Target, the PTS EIIA type-2 domain-containing protein from Listeria grayi: MENKKWLKAYFNQPLQTKKEMYEFIANYGENDQLSHENINRALRERELASNLQIAPHVVLPHFESLALTESSVLIIHLQEEISCWDQTAADIKLVIAILLKTNESLEIKKRNRVIYQKLSR

Starting nanobody, numbered sequentially along the chain: EVQLQASGGGFVQPGGSLRLSCAASGATSDIFRMGWFRQAPGKEREFVSAIKMPGGGRHYYADSVKGRFTISRDNSKNTVYLQMNSLRAEDTATYYCAWSRIPGRPTSMSYWGQGTQVTVSS

Computed backbone of the complex, before any changes:
């Protein structure tokens, strides 16, 4: 019944670059104590540490912080593909952003693991 | 398509309070921010306040209203409220509710409702 409040879908989004996508995600996650600039920086730093691509045309950016108000999964379907995401990821049509509030319950962590498993297939 | 319905304007003495409401209907899942702008006679329209609708709360205020006005939201009704306290004559204006679809500056909205008049005079 309330399971869908943590999952938010955005269709036909006119975001054309990785920079615009990270700004979208950061503005979604910000609150009065956590600035979008800090989230944006963390997303870029996380990408440098790990590969975000989980399937053809699909990337999965990830941000974790105690300062988040709540955990969320954003499903962002693009109007047009982002043709060059990085050196190995191209023609991205779907972005799945994980915003994880640190020290969340086991149920929330299990939920996120199921999402990862479904999308990795 | 999103429709906006603003209400709550009126006449009030200096130092008084008013509460504006703006309810959104229609394709409300497209709404990222809602906010308030105002226009006094002979002046350009100016930003007053905005709030992020999805996710956690994020509140934005123009310096001229900070500490006197409070924006809030009720996502179950897709409604924002502007509590205006300690009103002054310079707050007299037509107040417009507005929204935007994707991230951008909270001071720049793409879609506008009709205005509601707020008049502060003794």

All structures and effects were computed by comparing predicted complexes, and none was measured.

## Mutant 1: position 32

Where F to D was made at position 32 in CDR1, predicted affinity climbed. F32 had rested against target Y28, whereas D32 found no lasting partner. The pose shifted: binder R105 gained a hydrogen bond to target N27 and a salt bridge to E30, and binder R58 bonded to the backbone of target N31, while binder K52 released the backbone of target E30. The benefit probably came from this rearrangement. This mutant became the parent.

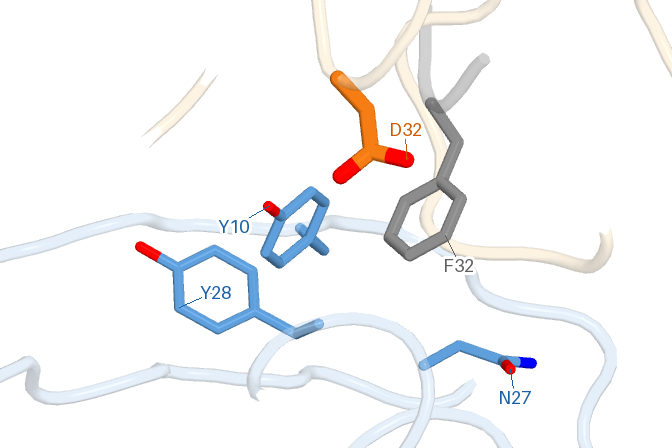
F to D at position 32, with the old side chain gray, the new one orange, and target Y10, N27 and Y28 blue. In every panel, a dashed line is a polar contact in that particular model; the discussion ignores those that don't recur across predictions.

## Mutant 2: position 58

With R to Y at position 58 in CDR2, modelled affinity came out far behind the parent's. Tyrosine still lay against target E30, N31 and D32, but lacked arginine's salt bridge to E30 and bond to the N31 backbone. Binder H59 also lost its hydrogen bonds to target D32, and binder K52 its packing against target Y28.

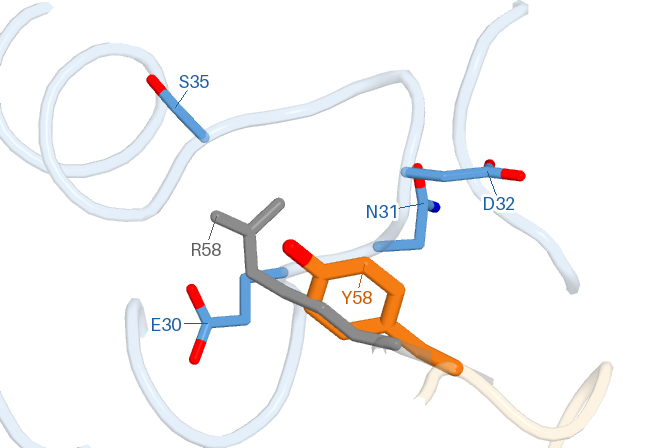
R to Y at position 58, beside target E30, N31, D32 and S35.

## Mutant 3: position 29

The mutant with S to D at position 29 in CDR1 was no different from the parent in predicted binding. Either residue only grazed target K8. Binder P54 gained contact with target Y28, and the binder's G55 backbone bonded to target E70, without net benefit. S29 was retained.

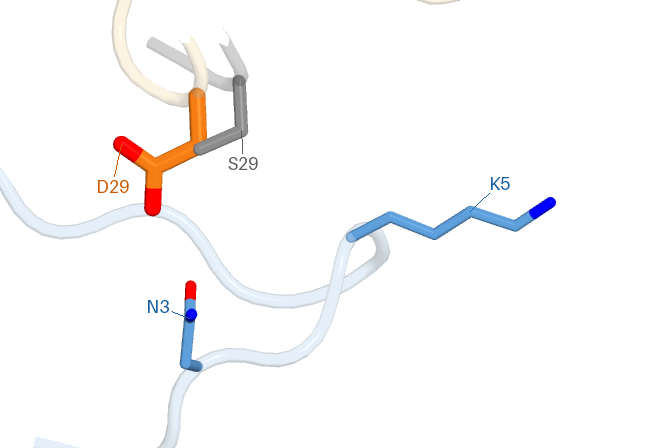
S to D at position 29, with target N3 and K5.

## Mutant 4: position 58

Benchmarked against the parent, R to W at position 58 ranked far lower for predicted binding. Tryptophan touched target E30 and N31 but made none of arginine's polar contacts, and binder R105 lost its links to target N27 and E30. The large ring appeared to disturb the interface beyond its own loop.

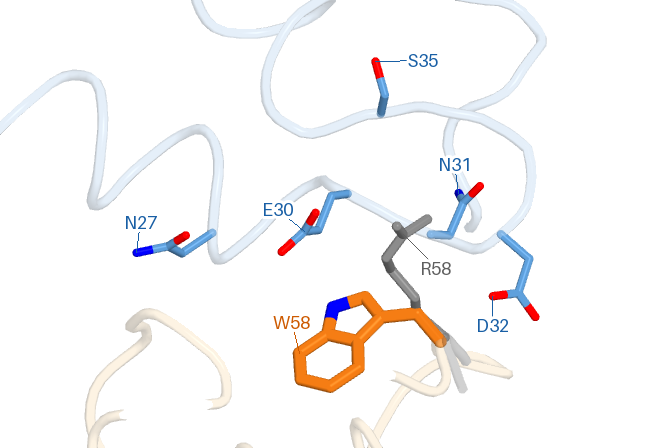
R to W at position 58, near target N27, E30, N31 and D32.

## Mutant 5: position 105

Where R to Y was made at position 105 in CDR3, computed affinity fell sharply. Arginine had hydrogen-bonded to target N27 and H36, leaned on H36 and formed a salt bridge with E30. Tyrosine merely brushed target E23, N27 and H36, suggesting that a neutral ring could not replace the flexible, charged donor.

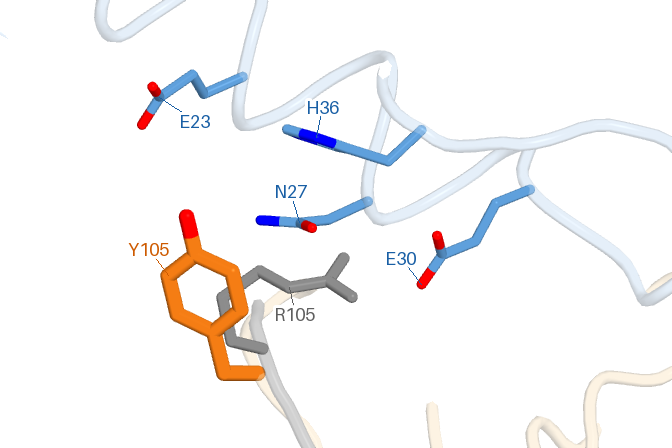
R to Y at position 105, with target E23, N27, E30 and H36.

## Mutant 6: position 52

Predicted affinity for K to R at position 52 in CDR2 came out far behind the parent's. Lysine had donated hydrogen bonds to the backbone of target N27 and Y28 and nestled against Y28. The mutant could not be placed reliably on the target. Since the charge was conserved, the size and geometry of lysine's tip probably mattered.

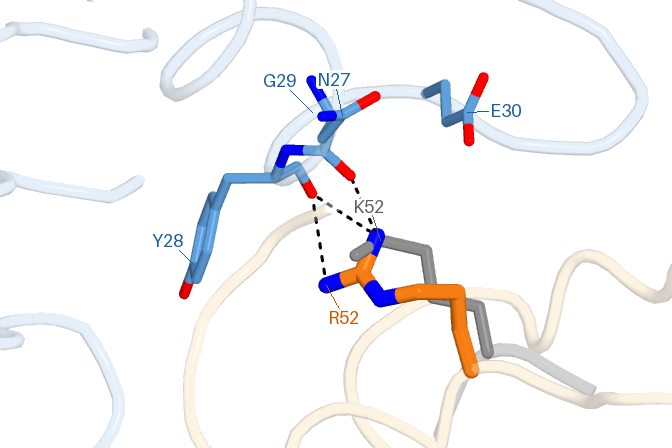
K to R at position 52, beside target N27, Y28, G29 and E30.

## Mutant 7: position 105

The mutant with R to S at position 105 was predicted to be a weaker binder than the parent. Serine kept only a faint contact with target N27, and the hydrogen bonds and salt bridge disappeared. As with tyrosine, a hydroxyl seemed a poor substitute for arginine's charge and reach.

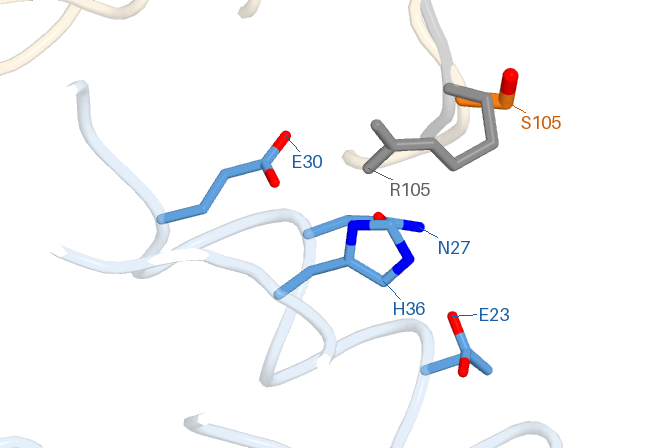
R to S at position 105, with target E23, N27, E30 and H36.

## Mutant 8: position 103

Against the parent, P to F at position 103 in CDR3 ranked far lower for modelled binding. Proline had sat among target Y10, F24, N27 and Y28, a largely aromatic patch. Phenylalanine might seem suited to such neighbours, but the mutant gave no trustworthy binding arrangement from which to read new contacts.

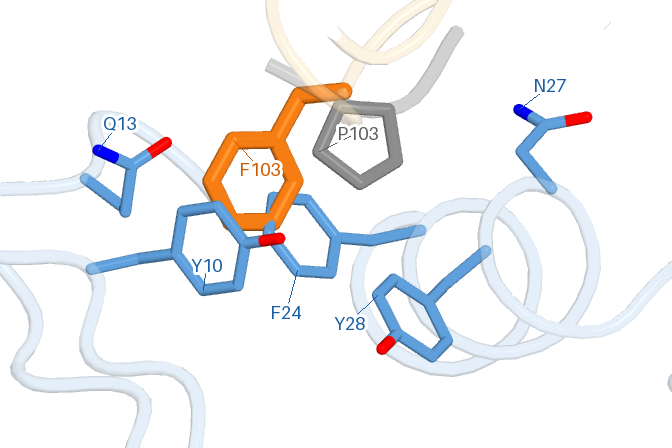
P to F at position 103, laid onto the parent's pose, with target Y10, F24, N27 and Y28.

## Mutant 9: position 54

Where P to F was made at position 54 in CDR2, predicted affinity was preserved. Proline had only skimmed target E70. Phenylalanine settled against target Y28 while binder K52 lost its packing there, so one contact may simply have replaced another. The substitution was not kept.

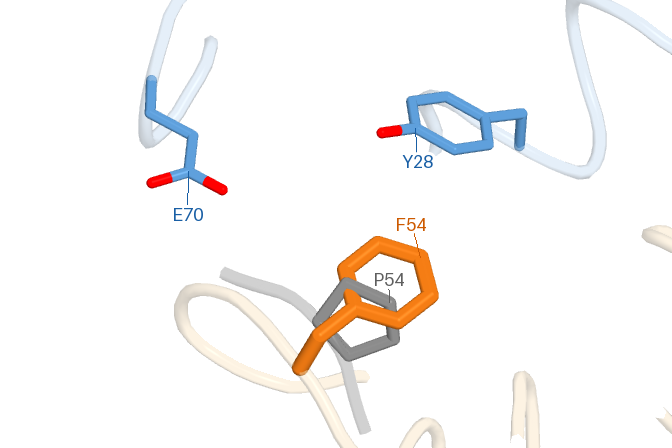
P to F at position 54, near target Y28 and E70.

## Mutant 10: position 34

With M to R at position 34 in CDR1, computed affinity came out far behind the parent's. Neither residue engaged the target consistently. Binder K52 gained packing against target E30, but binder R58 lost its bond to target N31, and binder Y60 and I102 their packing against target E30 and F24, respectively. This position usually faces a nanobody's core, where a charge may have unsettled the loops.

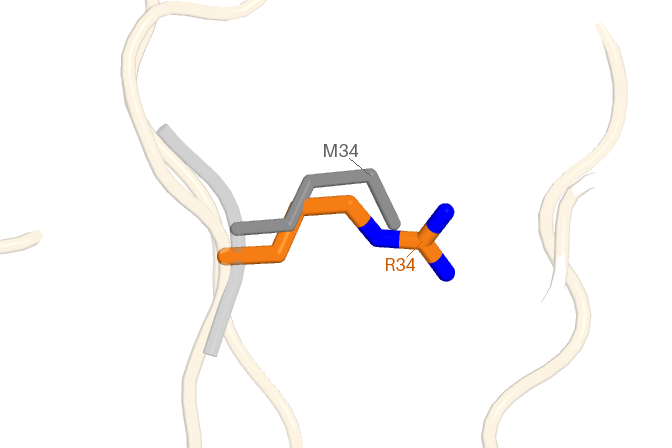
M to R at position 34, with no target residue near enough to draw.

## Mutant 11: position 58

The mutant with R to S at position 58 was about equal to the parent in predicted binding. Serine gave up the salt bridge but bonded to the backbone of target E30 and touched N31. Positive charge therefore seemed dispensable here. The parent stayed unchanged.

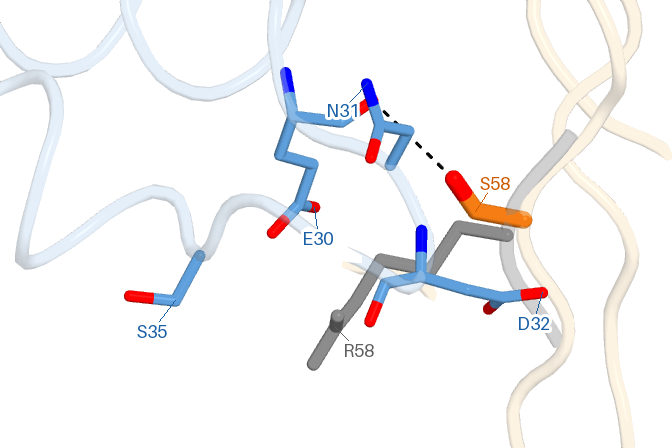
R to S at position 58, beside target E30, N31, D32 and S35.

## Mutant 12: position 57

Benchmarked against the parent, G to A at position 57 in CDR2 ranked equally for predicted binding. Glycine had lightly touched target N31 and D32, whereas alanine formed a backbone-to-backbone hydrogen bond with D32. The binder's G55 backbone also bonded to target T69, but binder R58 lost its bond to target N31, perhaps offsetting the gains. G57 was retained.

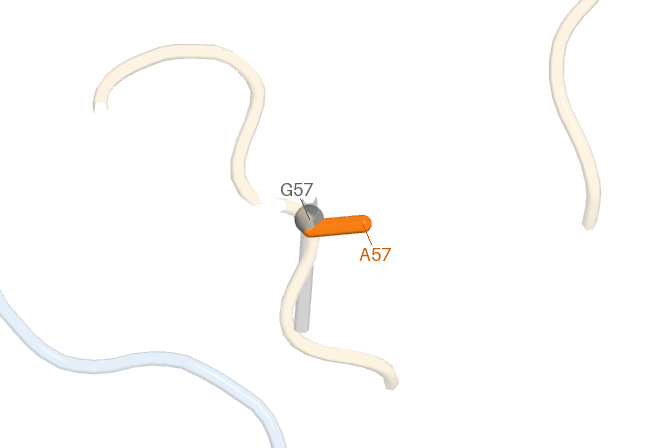
G to A at position 57, with no target residue near enough to draw.

## Mutant 13: position 103

Where P to A was made at position 103, modelled affinity dropped steeply. Proline's fit against target Y10, F24, N27 and Y28 gave way to an uncertain placement of the binder. A small residue had now fared like a large one, so excess bulk alone was an unlikely explanation.

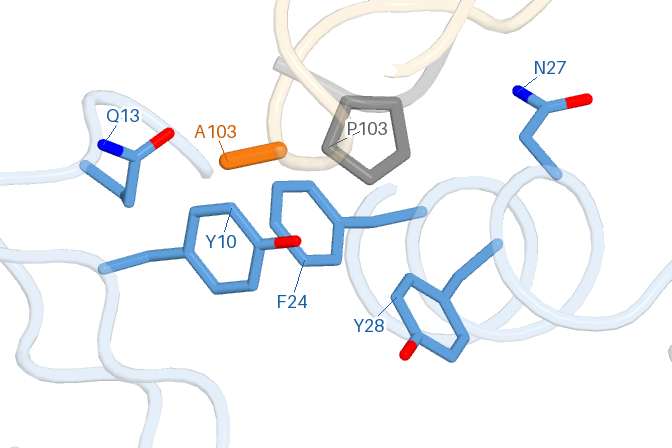
P to A at position 103, laid onto the parent's pose, with target Y10, F24, N27 and Y28.

## Mutant 14: position 103

Predicted affinity for P to V at position 103 came out far behind the parent's. Valine is nonpolar and close to proline in size, yet it too yielded no dependable pose on the target's aromatic patch. Proline's ring shape, or its restraint of the CDR3 backbone, was probably what all the replacements lacked.

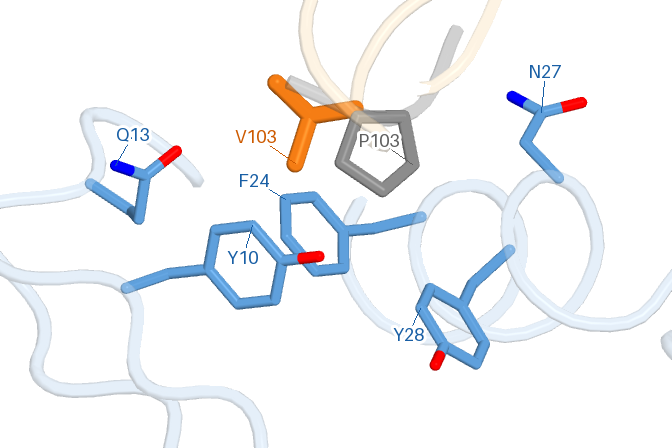
P to V at position 103, laid onto the parent's pose, with target Y10, F24, N27 and Y28.

## Mutant 15: position 58

The mutant with R to G at position 58 was predicted to be a stronger binder than the parent. Glycine surrendered arginine's salt bridge and hydrogen bond and only grazed target N31 and D32, but binder G57 gained a backbone-to-backbone bond with target D32. Removing the side chain plausibly let CDR2 fit this target loop more closely. This mutant became the parent.

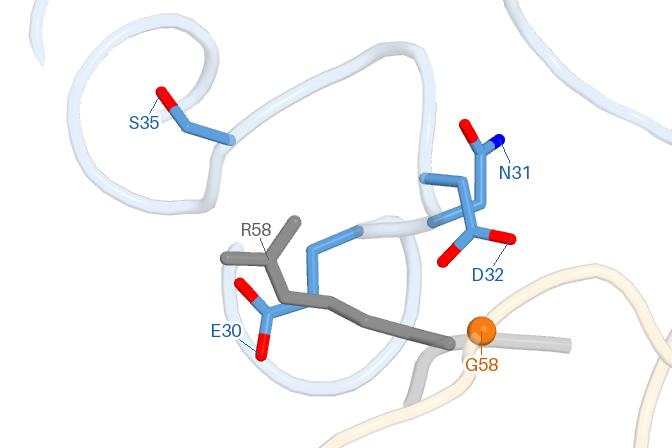
R to G at position 58, beside target E30, N31, D32 and S35.

## Mutant 16: position 104

Against the new parent, G to M at position 104 in CDR3 ranked far lower for computed binding. Both residues made only marginal contact with target N27. Binder R33 gained a bond to the target's N27 backbone and binder K52 met target E30, but binder R105 lost its hydrogen bond to N27 and salt bridge to E30, which apparently mattered more.

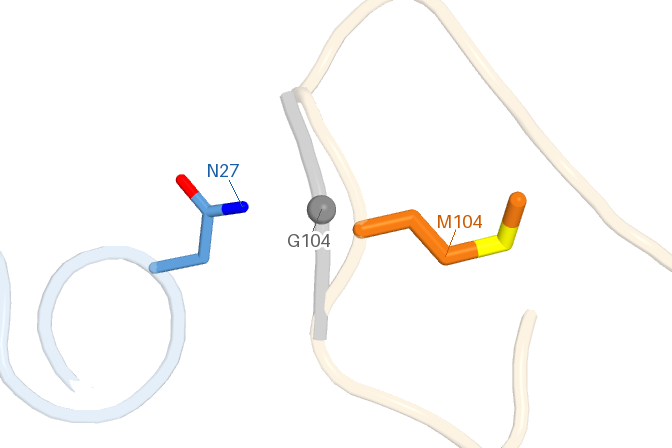
G to M at position 104, near target N27.

## Mutant 17: position 104

Where G to A was made at position 104, predicted affinity fell sharply. The slight contact with target N27 persisted, yet binder R105 again lost its links to target N27 and E30. Since even a methyl group had this effect, glycine probably permitted a loop shape that positioned the arginine.

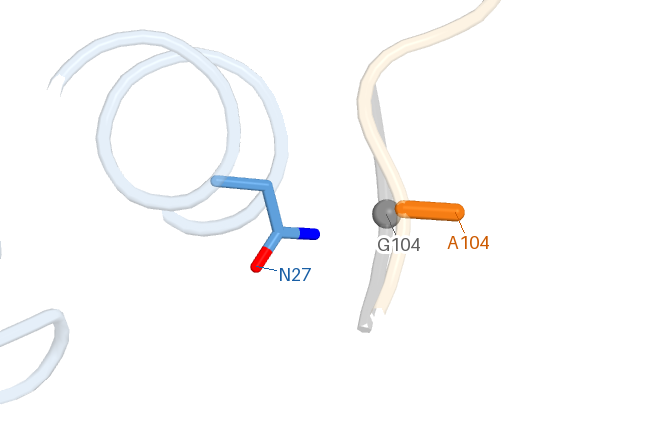
G to A at position 104, near target N27.

## Mutant 18: position 58

With G to V at position 58, modelled affinity came out far behind the parent's. Valine packed against target E30 and N31, where glycine had made little contact, but binder G57 and H59 lost their hydrogen bonds to target D32. Branching beside the backbone may have prevented the loops from pairing. G58 was retained.

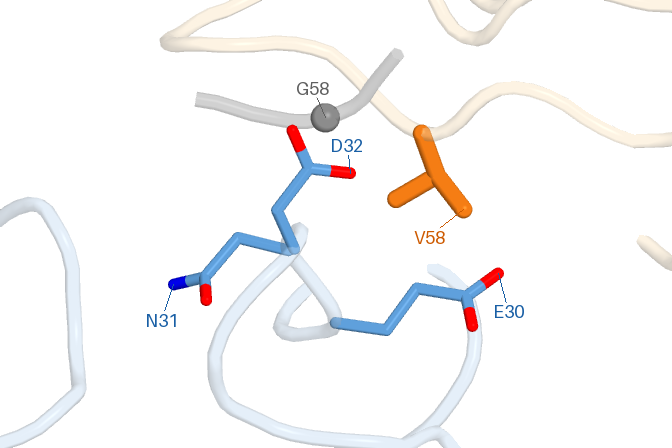
G to V at position 58, beside target E30, N31 and D32.

## The resulting design

The best design was mutant 15, carrying F to D at position 32 and R to G at position 58. It ranked far above the start for predicted binding, with a confidently modelled interface.

Final sequence: EVQLQASGGGFVQPGGSLRLSCAASGATSDIDRMGWFRQAPGKEREFVSAIKMPGGGGHYYADSVKGRFTISRDNSKNTVYLQMNSLRAEDTATYYCAWSRIPGRPTSMSYWGQGTQVTVSS

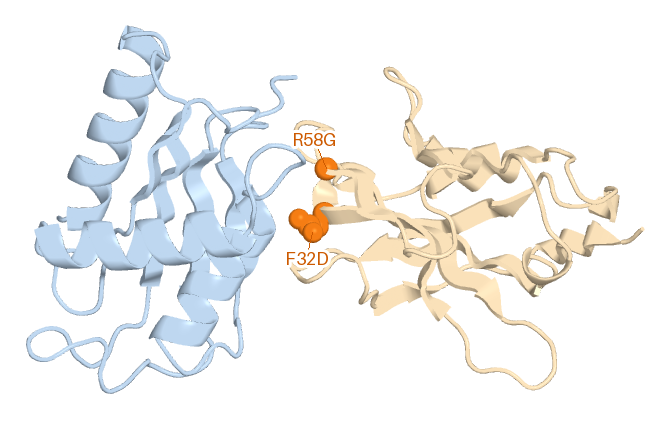
The whole final complex, with the target pale blue, the binder pale orange, and side chains that differ from the start as orange spheres.

The predictions favored a binder that held this target through CDR2 and CDR3. In CDR3, they favored proline at 103 against target Y10, F24, N27 and Y28, glycine at 104, and arginine at 105 to reach target N27, E30 and H36. In CDR2, they favored lysine at 52 for the backbone of target N27 and Y28, and glycine at 58, with the binder's G57 backbone paired to target D32. Binder H59, Y60 and I102 contacted target D32, E30 and F24, respectively, although their own preferences went untested. Aspartate was preferred to phenylalanine at binder position 32, apparently through its effect on the pose, while the substitutions tried at 29, 54 and 57 made little difference.

The changes to avoid, by these predictions, were aromatic or branched side chains at binder position 58, arginine at 34 or 52, and replacement of P103, G104 or R105. Added packing did not pay when it cost the polar contacts with target N27, E30 and D32.